The starting design is a 76-residue minibinder that lays two helices against a bacterial Pleckstrin homology domain-containing protein.

Target sequence: MASLSVHPDRLEIHLTRTERTFAVRRDSIVVKRENIRSVIIAEDPWIWLRGIRSPGTFIPLVLAAGTWKFHGGKDFVSIKRQRQAVVIDLVDEEFSRLILTSQHAPDLIASLKLPAV

Starting binder sequence: DEDEEEESEEEYLDDVRNFLEDIFEDFSDKKVIEYIYEKLLDNFRQIRREFGDEADEEIDKLIRYLYEIYKKYRNQ

Modelled complex:
């Protein structure tokens, strides 16, 4: 599972060496806190996938890791199994959306001080 | 000078083991385990193309290690 660190100005998505390999990325992901539009809890993250893996690892209902491209943007995905995930919508960032398996979504939402919607 | 405590190969392989075991551990159907194994192998061709030469040795190690873990769960 990706590790999330909330800072005054940014959210860091820390990827281990193994996670970067399966996601086909060299680096972790950093987004500006001001660019976070919303954070919600997804009980079934698989229905949130859009577009086509490019690049990354995709085994339906088992593992999705990497970049999903679609018309008008791309999402970063890190989903393992049928586990709860956070869906983070972004503006003015490399990715339009992050879909990340996480057990601590309420704590993330509280730390980001986002409206409860 | 780089005296950073590098992640040893043993620490890295332990992380890979944990990652892969987390994928396999809830499955007992051999057909499903074999499907997951085959899909991970197929993905390594794509991973190698995207990372290029810098990942070749790492990918080769992962393929060998994946086979060992697959055999563990296939034979349980």
């Amino acid at each position: 599972m990706a590790s999330l660190s909330v800072h005054p100005d940014r959210l860091e998505i820390h990827l281990t060496r193994t996670e970067r390999t399966f996601a086909v990325r060299r680096d972790s992901i950093v987004v500006k806190r001001e660019n976070i539009r919303s954070v919600i809890i997804a009980e079934d993250p698989w229905i949130w996938l859009r577009g086509i893996r490019s690049p990354g690892t995709f085994i339906p209902l088992v593992l999705a890791a990497g970049t999903w491209k679609f018309h008008g943007g791309k999402d970063f995905v890190s989903i393992k199994r049928q586990r709860q995930a956070v869906v983070i919508d972004l503006v003015d960032e490399e990715f339009s959306r992050l879909i990340l398996t996480s057990q601590h979504a309420p704590d993330l939402i509280a730390s980001l001080k986002l409206p409860a919607v | 000078d780089e005296d950073e405590e590098e992640e040893s190969e043993e620490e890295y392989l332990d992380d890979v083991r944990n990652f892969l075991e987390d994928i396999f551990e809830d499955f007992s159907d051999k057909k499903v385990i074999e499907y997951i194994y085959e899909k991970l192998l197929d993905n390594f061709r794509q991973i190698r193309r995207e990372f290029g030469d810098e990942a070749d040795e790492e990918i080769d190690k992962l393929i060998r290690y994946l086979y060992e873990i697959y055999k563990k769960y296939r034979n349980q």

Binder helix 1 runs past target R17, T18 and F22 and pairs acidic side chains with target K80, R81 and R83. Helix 2 covers target T21, F22 and V24 and the strand from R53 to I59. All structures and outcomes here are computed predictions, untested by experiment. Each design is made from, and compared with, the best one so far, called the reference. Substitutions are always in the binder.

F19Y adds a hydroxyl to a helix 1 ring that rests against target T18, F22, L63 and K80. Is predicted binding increased, decreased or unchanged?

Result: Essentially unchanged, so the starting design remains the reference. Tyrosine keeps these contacts except target L63, suggesting that the site accepts either aromatic ring.

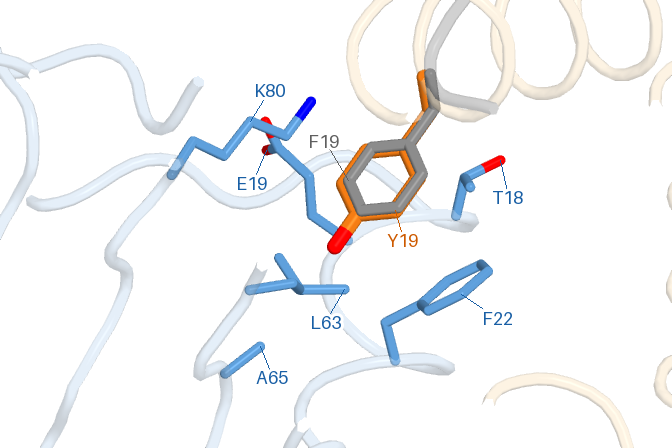
F19Y near target T18, F22, L63 and K80, with the old side chain gray, the new one orange and target residues blue. Only one of the repeated predictions is pictured each time, with dashes for its possible hydrogen bonds; the description keeps to bonds found in a majority of the models.

V16T puts a similarly shaped but polar side chain where helix 1 touches target T18. Would this be a stronger or a weaker candidate?

Result: Neither; predicted binding seems equivalent, and the reference stays. Threonine hydrogen-bonds to target T18 and touches target F22, but binder D15 loses its own bond to that target threonine, perhaps cancelling the gain.

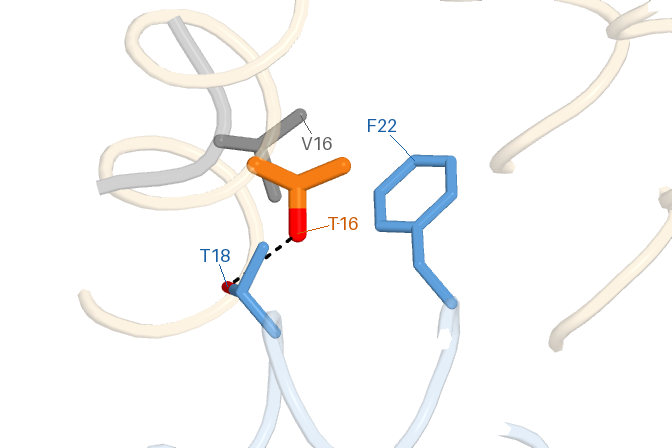
V16T beside target T18 and F22.

F19D replaces the helix 1 ring lying against target T18, F22, L63 and K80 with a short acid. How well does the binder bind afterward?

Result: Far less well, by prediction, and the design is dropped. Aspartate reaches only target T18. Since tyrosine is tolerated, the likely need is a large ring covering the nonpolar surface of target F22 and L63.

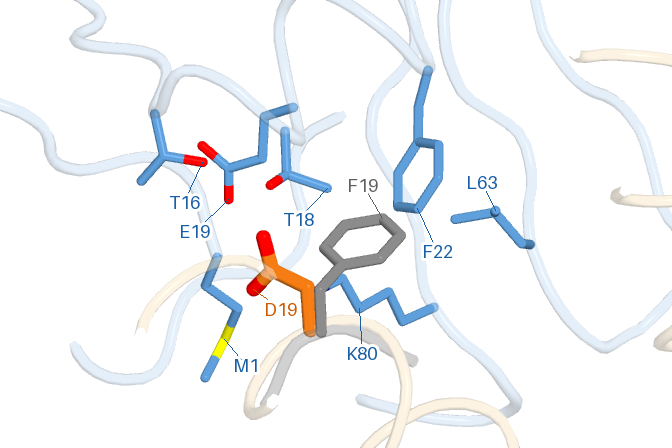
F19D with target T18, F22, L63 and K80.

E54K reverses the charge of a helix 2 residue that only grazes target R26. Which binds more strongly, this design or the reference?

Result: Neither; their predicted binding looks equivalent, and the reference stands. Lysine makes no lasting contact, which suggests that this peripheral position contributes little.

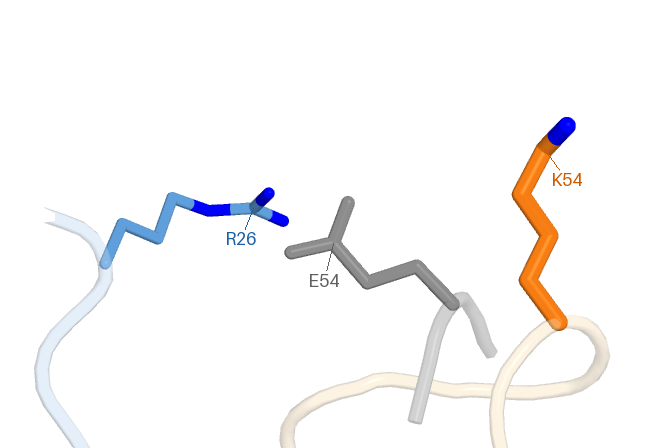
E54K near target R26.

D15V puts a nonpolar branch in place of the helix 1 aspartate that hydrogen-bonds to target T16 and T18. If the budget covers only designs that improve binding, does it qualify?

Result: It doesn't; predicted binding falls sharply. Valine just brushes target T18, and its side chain cannot hydrogen-bond. That loss probably outweighs a new salt bridge from binder E9 to target R17.

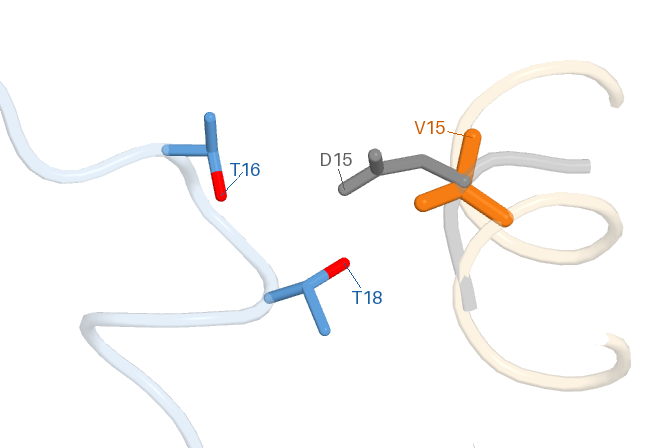
D15V beside target T16 and T18.

E4D shortens a loop residue with no steady target contact, while I47L moves the branch point of a helix 2 side chain touching target T21 and V24. Is predicted binding increased, decreased or unchanged?

Result: Increased, and both substitutions enter the reference. Leucine keeps the same partners, while binder I23 gains a backbone hydrogen bond to target R81 and binder Q46 bonds to target R53. A subtle reseating of the helices is plausible, but neither substitution is tested alone.

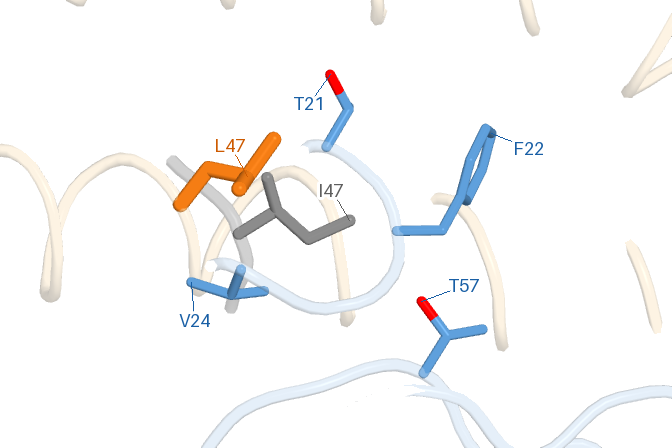
I47L among target T21, F22, V24 and T57.

F19L removes the helix 1 ring from target T18, F22 and L63, and Q46F replaces a helix 2 amide hydrogen-bonded to target R53. Would the pair make a stronger or a weaker candidate?

Result: Much weaker, the prediction suggests, and neither is kept. Leucine retains only target F22, while phenylalanine meets target V24 and P55 but gives up the hydrogen bond. Reduced coverage, the missing bond or both could be responsible.

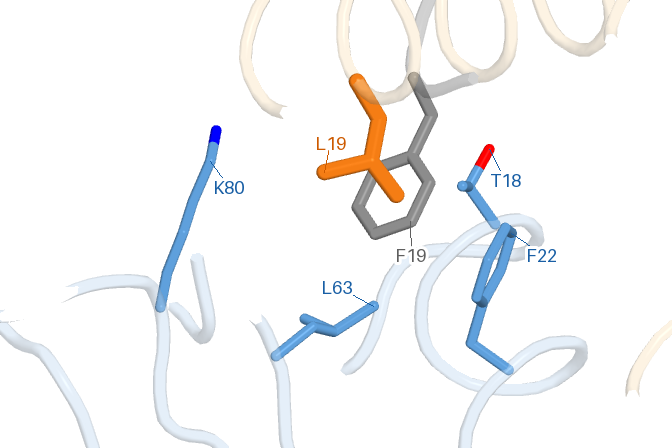
F19L with target T18, F22, L63 and K80.

F51Y adds a hydroxyl to the helix 2 ring lying along target loop residues V24, R25 and R26. How well does this design bind?

Result: Less well than before, by prediction, so phenylalanine stays. Tyrosine hydrogen-bonds to the backbone of target R20 and T21 and still touches V24, but leaves R25 and R26. Satisfying the hydroxyl may pull the ring off the loop; binder L20 also loses touch with target F22.

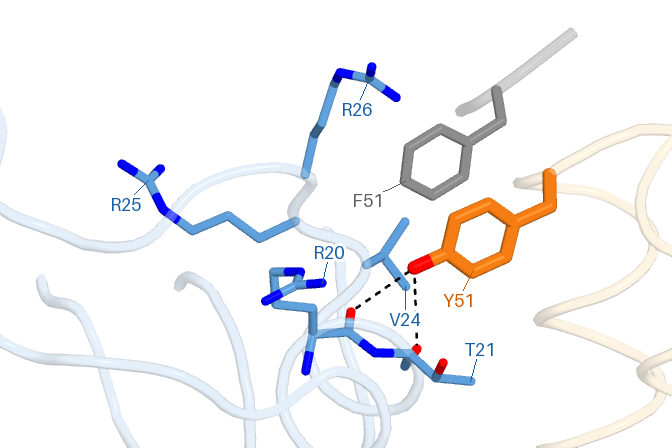
F51Y with target R20, T21, V24, R25 and R26.

L40F enlarges a helix 2 side chain nestled against target F22 and I59. Ranked against the reference, which binds more strongly?

Result: The variant appears stronger in the prediction and becomes the reference. Phenylalanine keeps both partners and also reaches target T57 and L63. The broad ring probably fills this largely nonpolar patch between the target's helix and strands more completely than leucine.

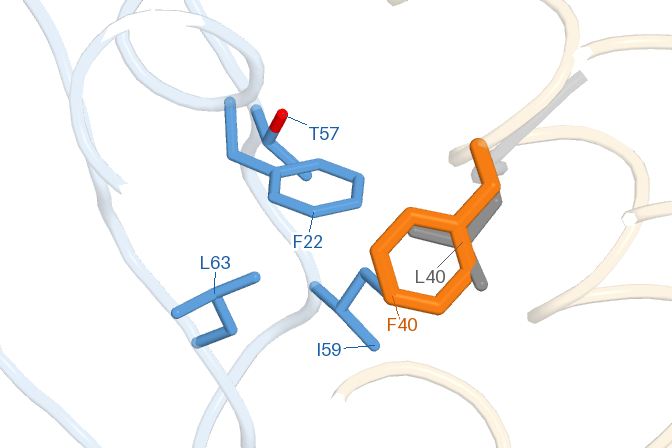
L40F among target F22, T57, I59 and L63.

In helix 1, Y12L replaces a tyrosine that leans on target R17 and hydrogen-bonds to target T21, and D26Y replaces an acid paired with target R81. On a budget reserved for better binding, does the pair qualify?

Result: It doesn't; computed binding drops steeply. The new residues still touch their respective arginines, but the hydrogen bond and salt bridge vanish and the binder shifts. Either polar link may help hold it in place.

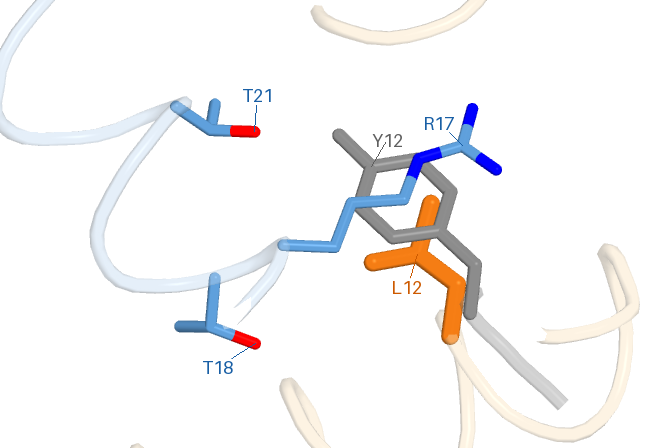
Y12L near target R17, T18 and T21.

Q46M replaces the helix 2 glutamine, which now touches target V24 and P55 and hydrogen-bonds to target R53 and the G56 backbone. Is predicted binding increased, decreased or unchanged?

Result: Greatly decreased, so glutamine stays. Methionine merely skims target R53 and G56, and binder V16 and L20 come away from target F22. The strand seems to need a hydrogen-bonding partner, which would also fit the earlier design containing Q46F.

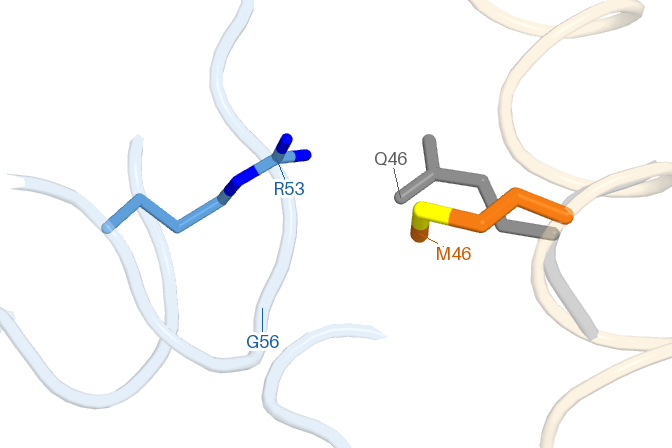
Q46M near target R53 and G56, with the old binder laid onto the new pose.

D15N neutralizes the helix 1 acid bonded to target T18, while L47R puts a charge where helix 2 meets target T21 and V24. Is this a stronger or a weaker candidate?

Result: Weaker, it seems from the prediction, and it is set aside. Asparagine hardly reaches target T18; arginine touches target V24 and bonds to the T21 backbone. The lost aspartate bond echoes D15V, though a charge beside nonpolar surface could also be costly.

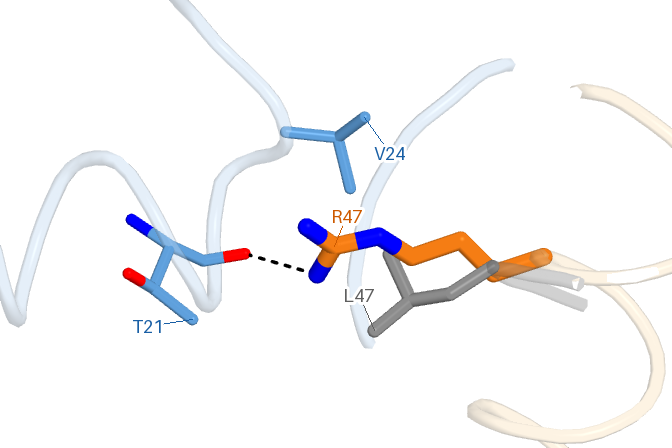
L47R near target T21 and V24, with the old binder laid onto the new pose.

E25K reverses a helix 1 charge that has no steady partner on the target. How well does the binder bind after this?

Result: About as well as before, by prediction, and the reference holds. Lysine finds no partner either, probably explaining the indifference, although binder D22 and E54 lose polar contacts.

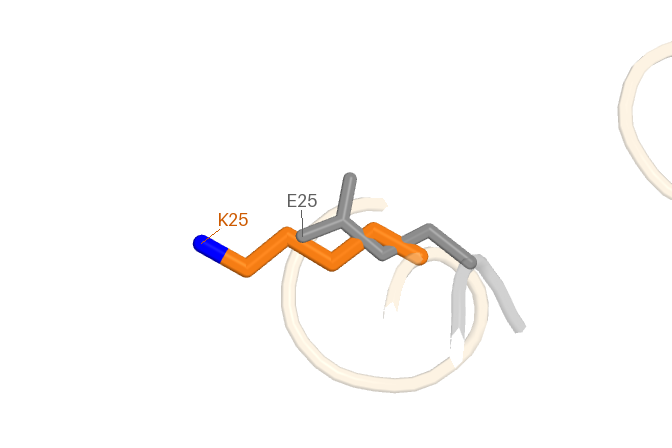
E25K, with no target residue close enough to be drawn.

N43T changes a helix 2 asparagine that touches target F22 and hydrogen-bonds to target T57 and the T21 backbone. Which binds more strongly, variant or reference?

Result: The variant is predicted to, and it becomes the reference. Threonine keeps the contacts with target F22 and T57 but drops the backbone bond. The contacts don't explain the gain; a compact, partly nonpolar side chain may simply fit better here.

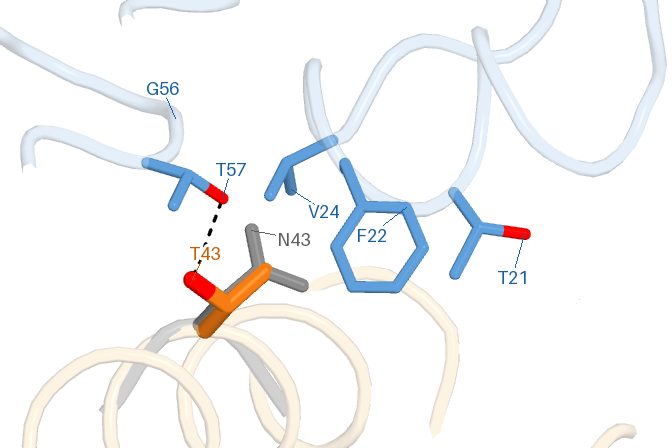
N43T with target T21, F22 and T57.

D42E lengthens a helix 2 acid that forms a salt bridge with target R53. If only improved binding earns a place in the budget, does it qualify?

Result: It doesn't; predicted binding is flat. Glutamate makes the same salt bridge, so either length apparently serves.

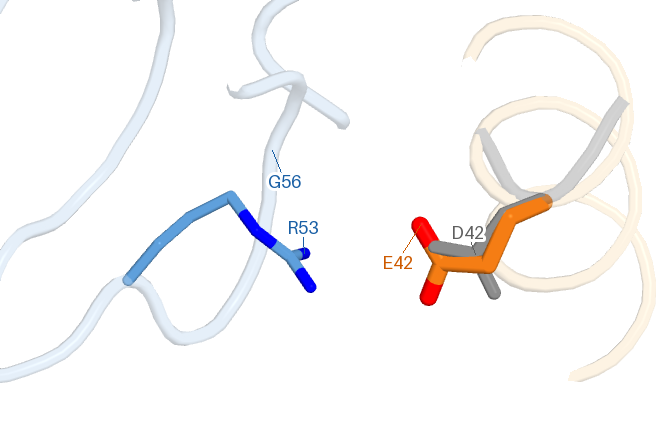
D42E near target R53 and G56.

Y35F removes the hydroxyl from a helix 2 ring resting on target P60. Is predicted binding increased, decreased or unchanged?

Result: Effectively unchanged, and tyrosine stays. Phenylalanine rests on the same proline, suggesting that the ring makes the contact without help from the hydroxyl.

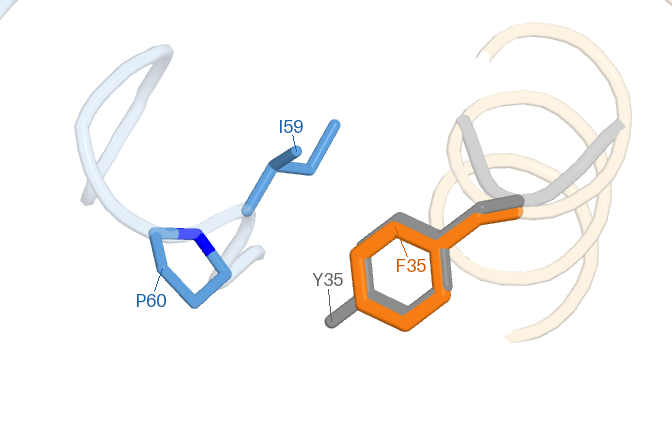
Y35F beside target I59 and P60.

L20N puts a polar amide where helix 1 touches target F22, and E58Y replaces the helix 2 acid paired with target R17. Would this candidate be stronger or weaker?

Result: Far weaker in the prediction, and it is discarded. The binder cannot be placed reliably, so its new contacts are unknown. Losing nonpolar packing, the salt bridge or both could be the cause.

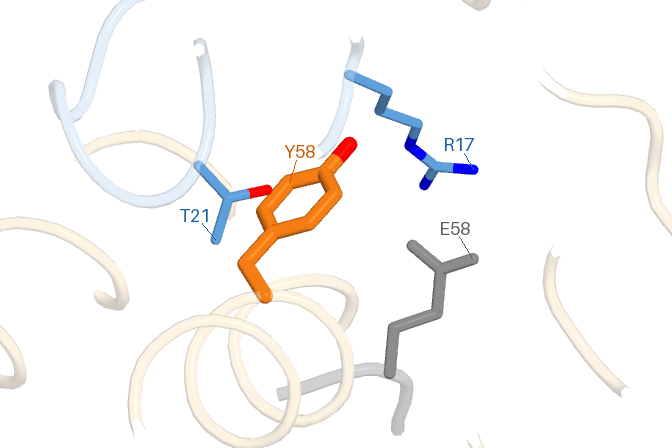
E58Y near target R17 and T21, with the variant laid onto the earlier design's pose.

L20K introduces a charge at the helix 1 contact with target F22, and L47V shortens the helix 2 residue against target T21 and V24. How well does this design bind?

Result: Much less well, by prediction, so both leucines stay. Valine keeps its partners, but lysine makes no stable contact and binder V16 loses target T18 and F22. Disturbed packing along helix 1 is a plausible cause, though the substitutions are not tested separately.

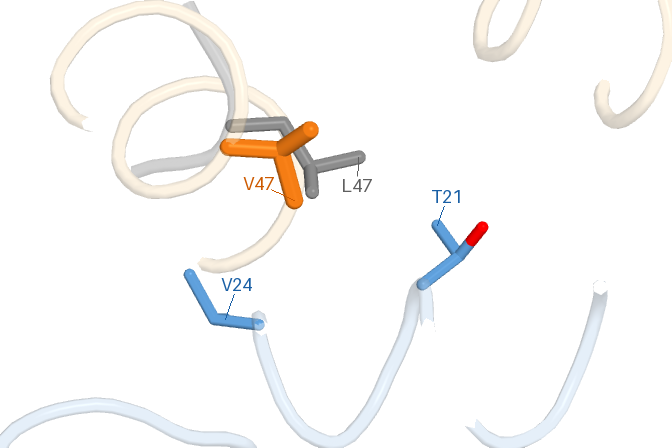
L47V beside target T21 and V24.

In helix 2, F40D swaps the ring touching target F22, T57, I59 and L63 for an acid, and L62V trims a residue that just grazes target T21. Which binds more strongly, this design or the reference?

Result: The reference, by a wide predicted margin. The variant has no dependable placement from which to read contacts. Burying a charge in the nonpolar patch is a likely problem, but L62V may contribute.

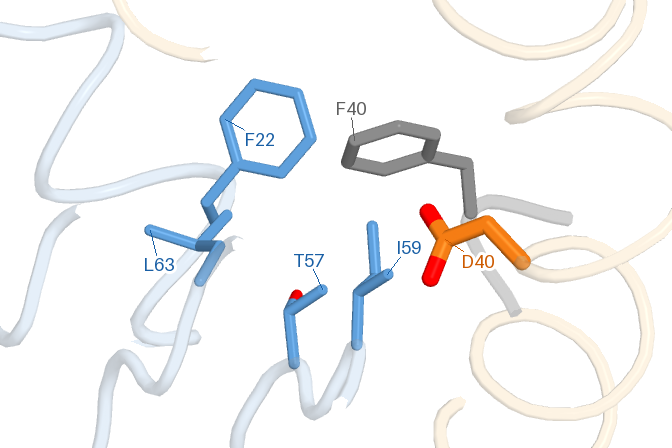
F40D with target F22, T57, I59 and L63.

The best design overall carries E4D, L40F, N43T and I47L. It is predicted to bind far better than the starting design, and its interface is modelled with confidence.

Final binder sequence: DEDDEEESEEEYLDDVRNFLEDIFEDFSDKKVIEYIYEKFLDTFRQLRREFGDEADEEIDKLIRYLYEIYKKYRNQ

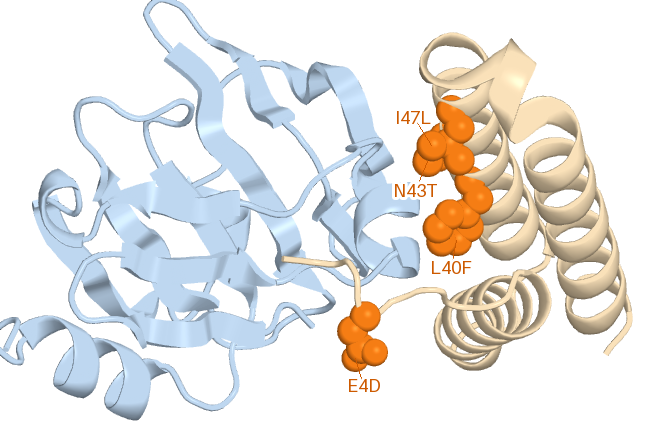
The whole final complex, with the target pale blue, the binder pale orange and side chains that differ from the start as orange spheres.

For this target, the predictions favor a nonpolar cluster around target F22, built from binder V16, F19, L20, F40 and F44. Aromatic rings suit binder positions 19 and 40: phenylalanine or tyrosine at the first, and phenylalanine over leucine at the second. Threonine is favored over asparagine at binder position 43, beside target F22 and T57. Binder L47 and F51 cover target V24, with phenylalanine preferred to tyrosine at 51.

Around that core, the predictions favor keeping the hydrogen bonds from binder D15 to target T18 and from binder Q46 to target R53 and G56. Binder acids D22, D26, D42 and E58 meet target K80, R81, R53 and R17 respectively, although no design isolates the value of those charges. Binder positions 16, 25, 35, 42 and 54 tolerate the substitutions tried without benefiting. The predictions argue against nonpolar replacements at binder 15 and 46 and an acid at 19, and, on evidence from paired substitutions only, against polar or charged side chains at 20, 40 and 47.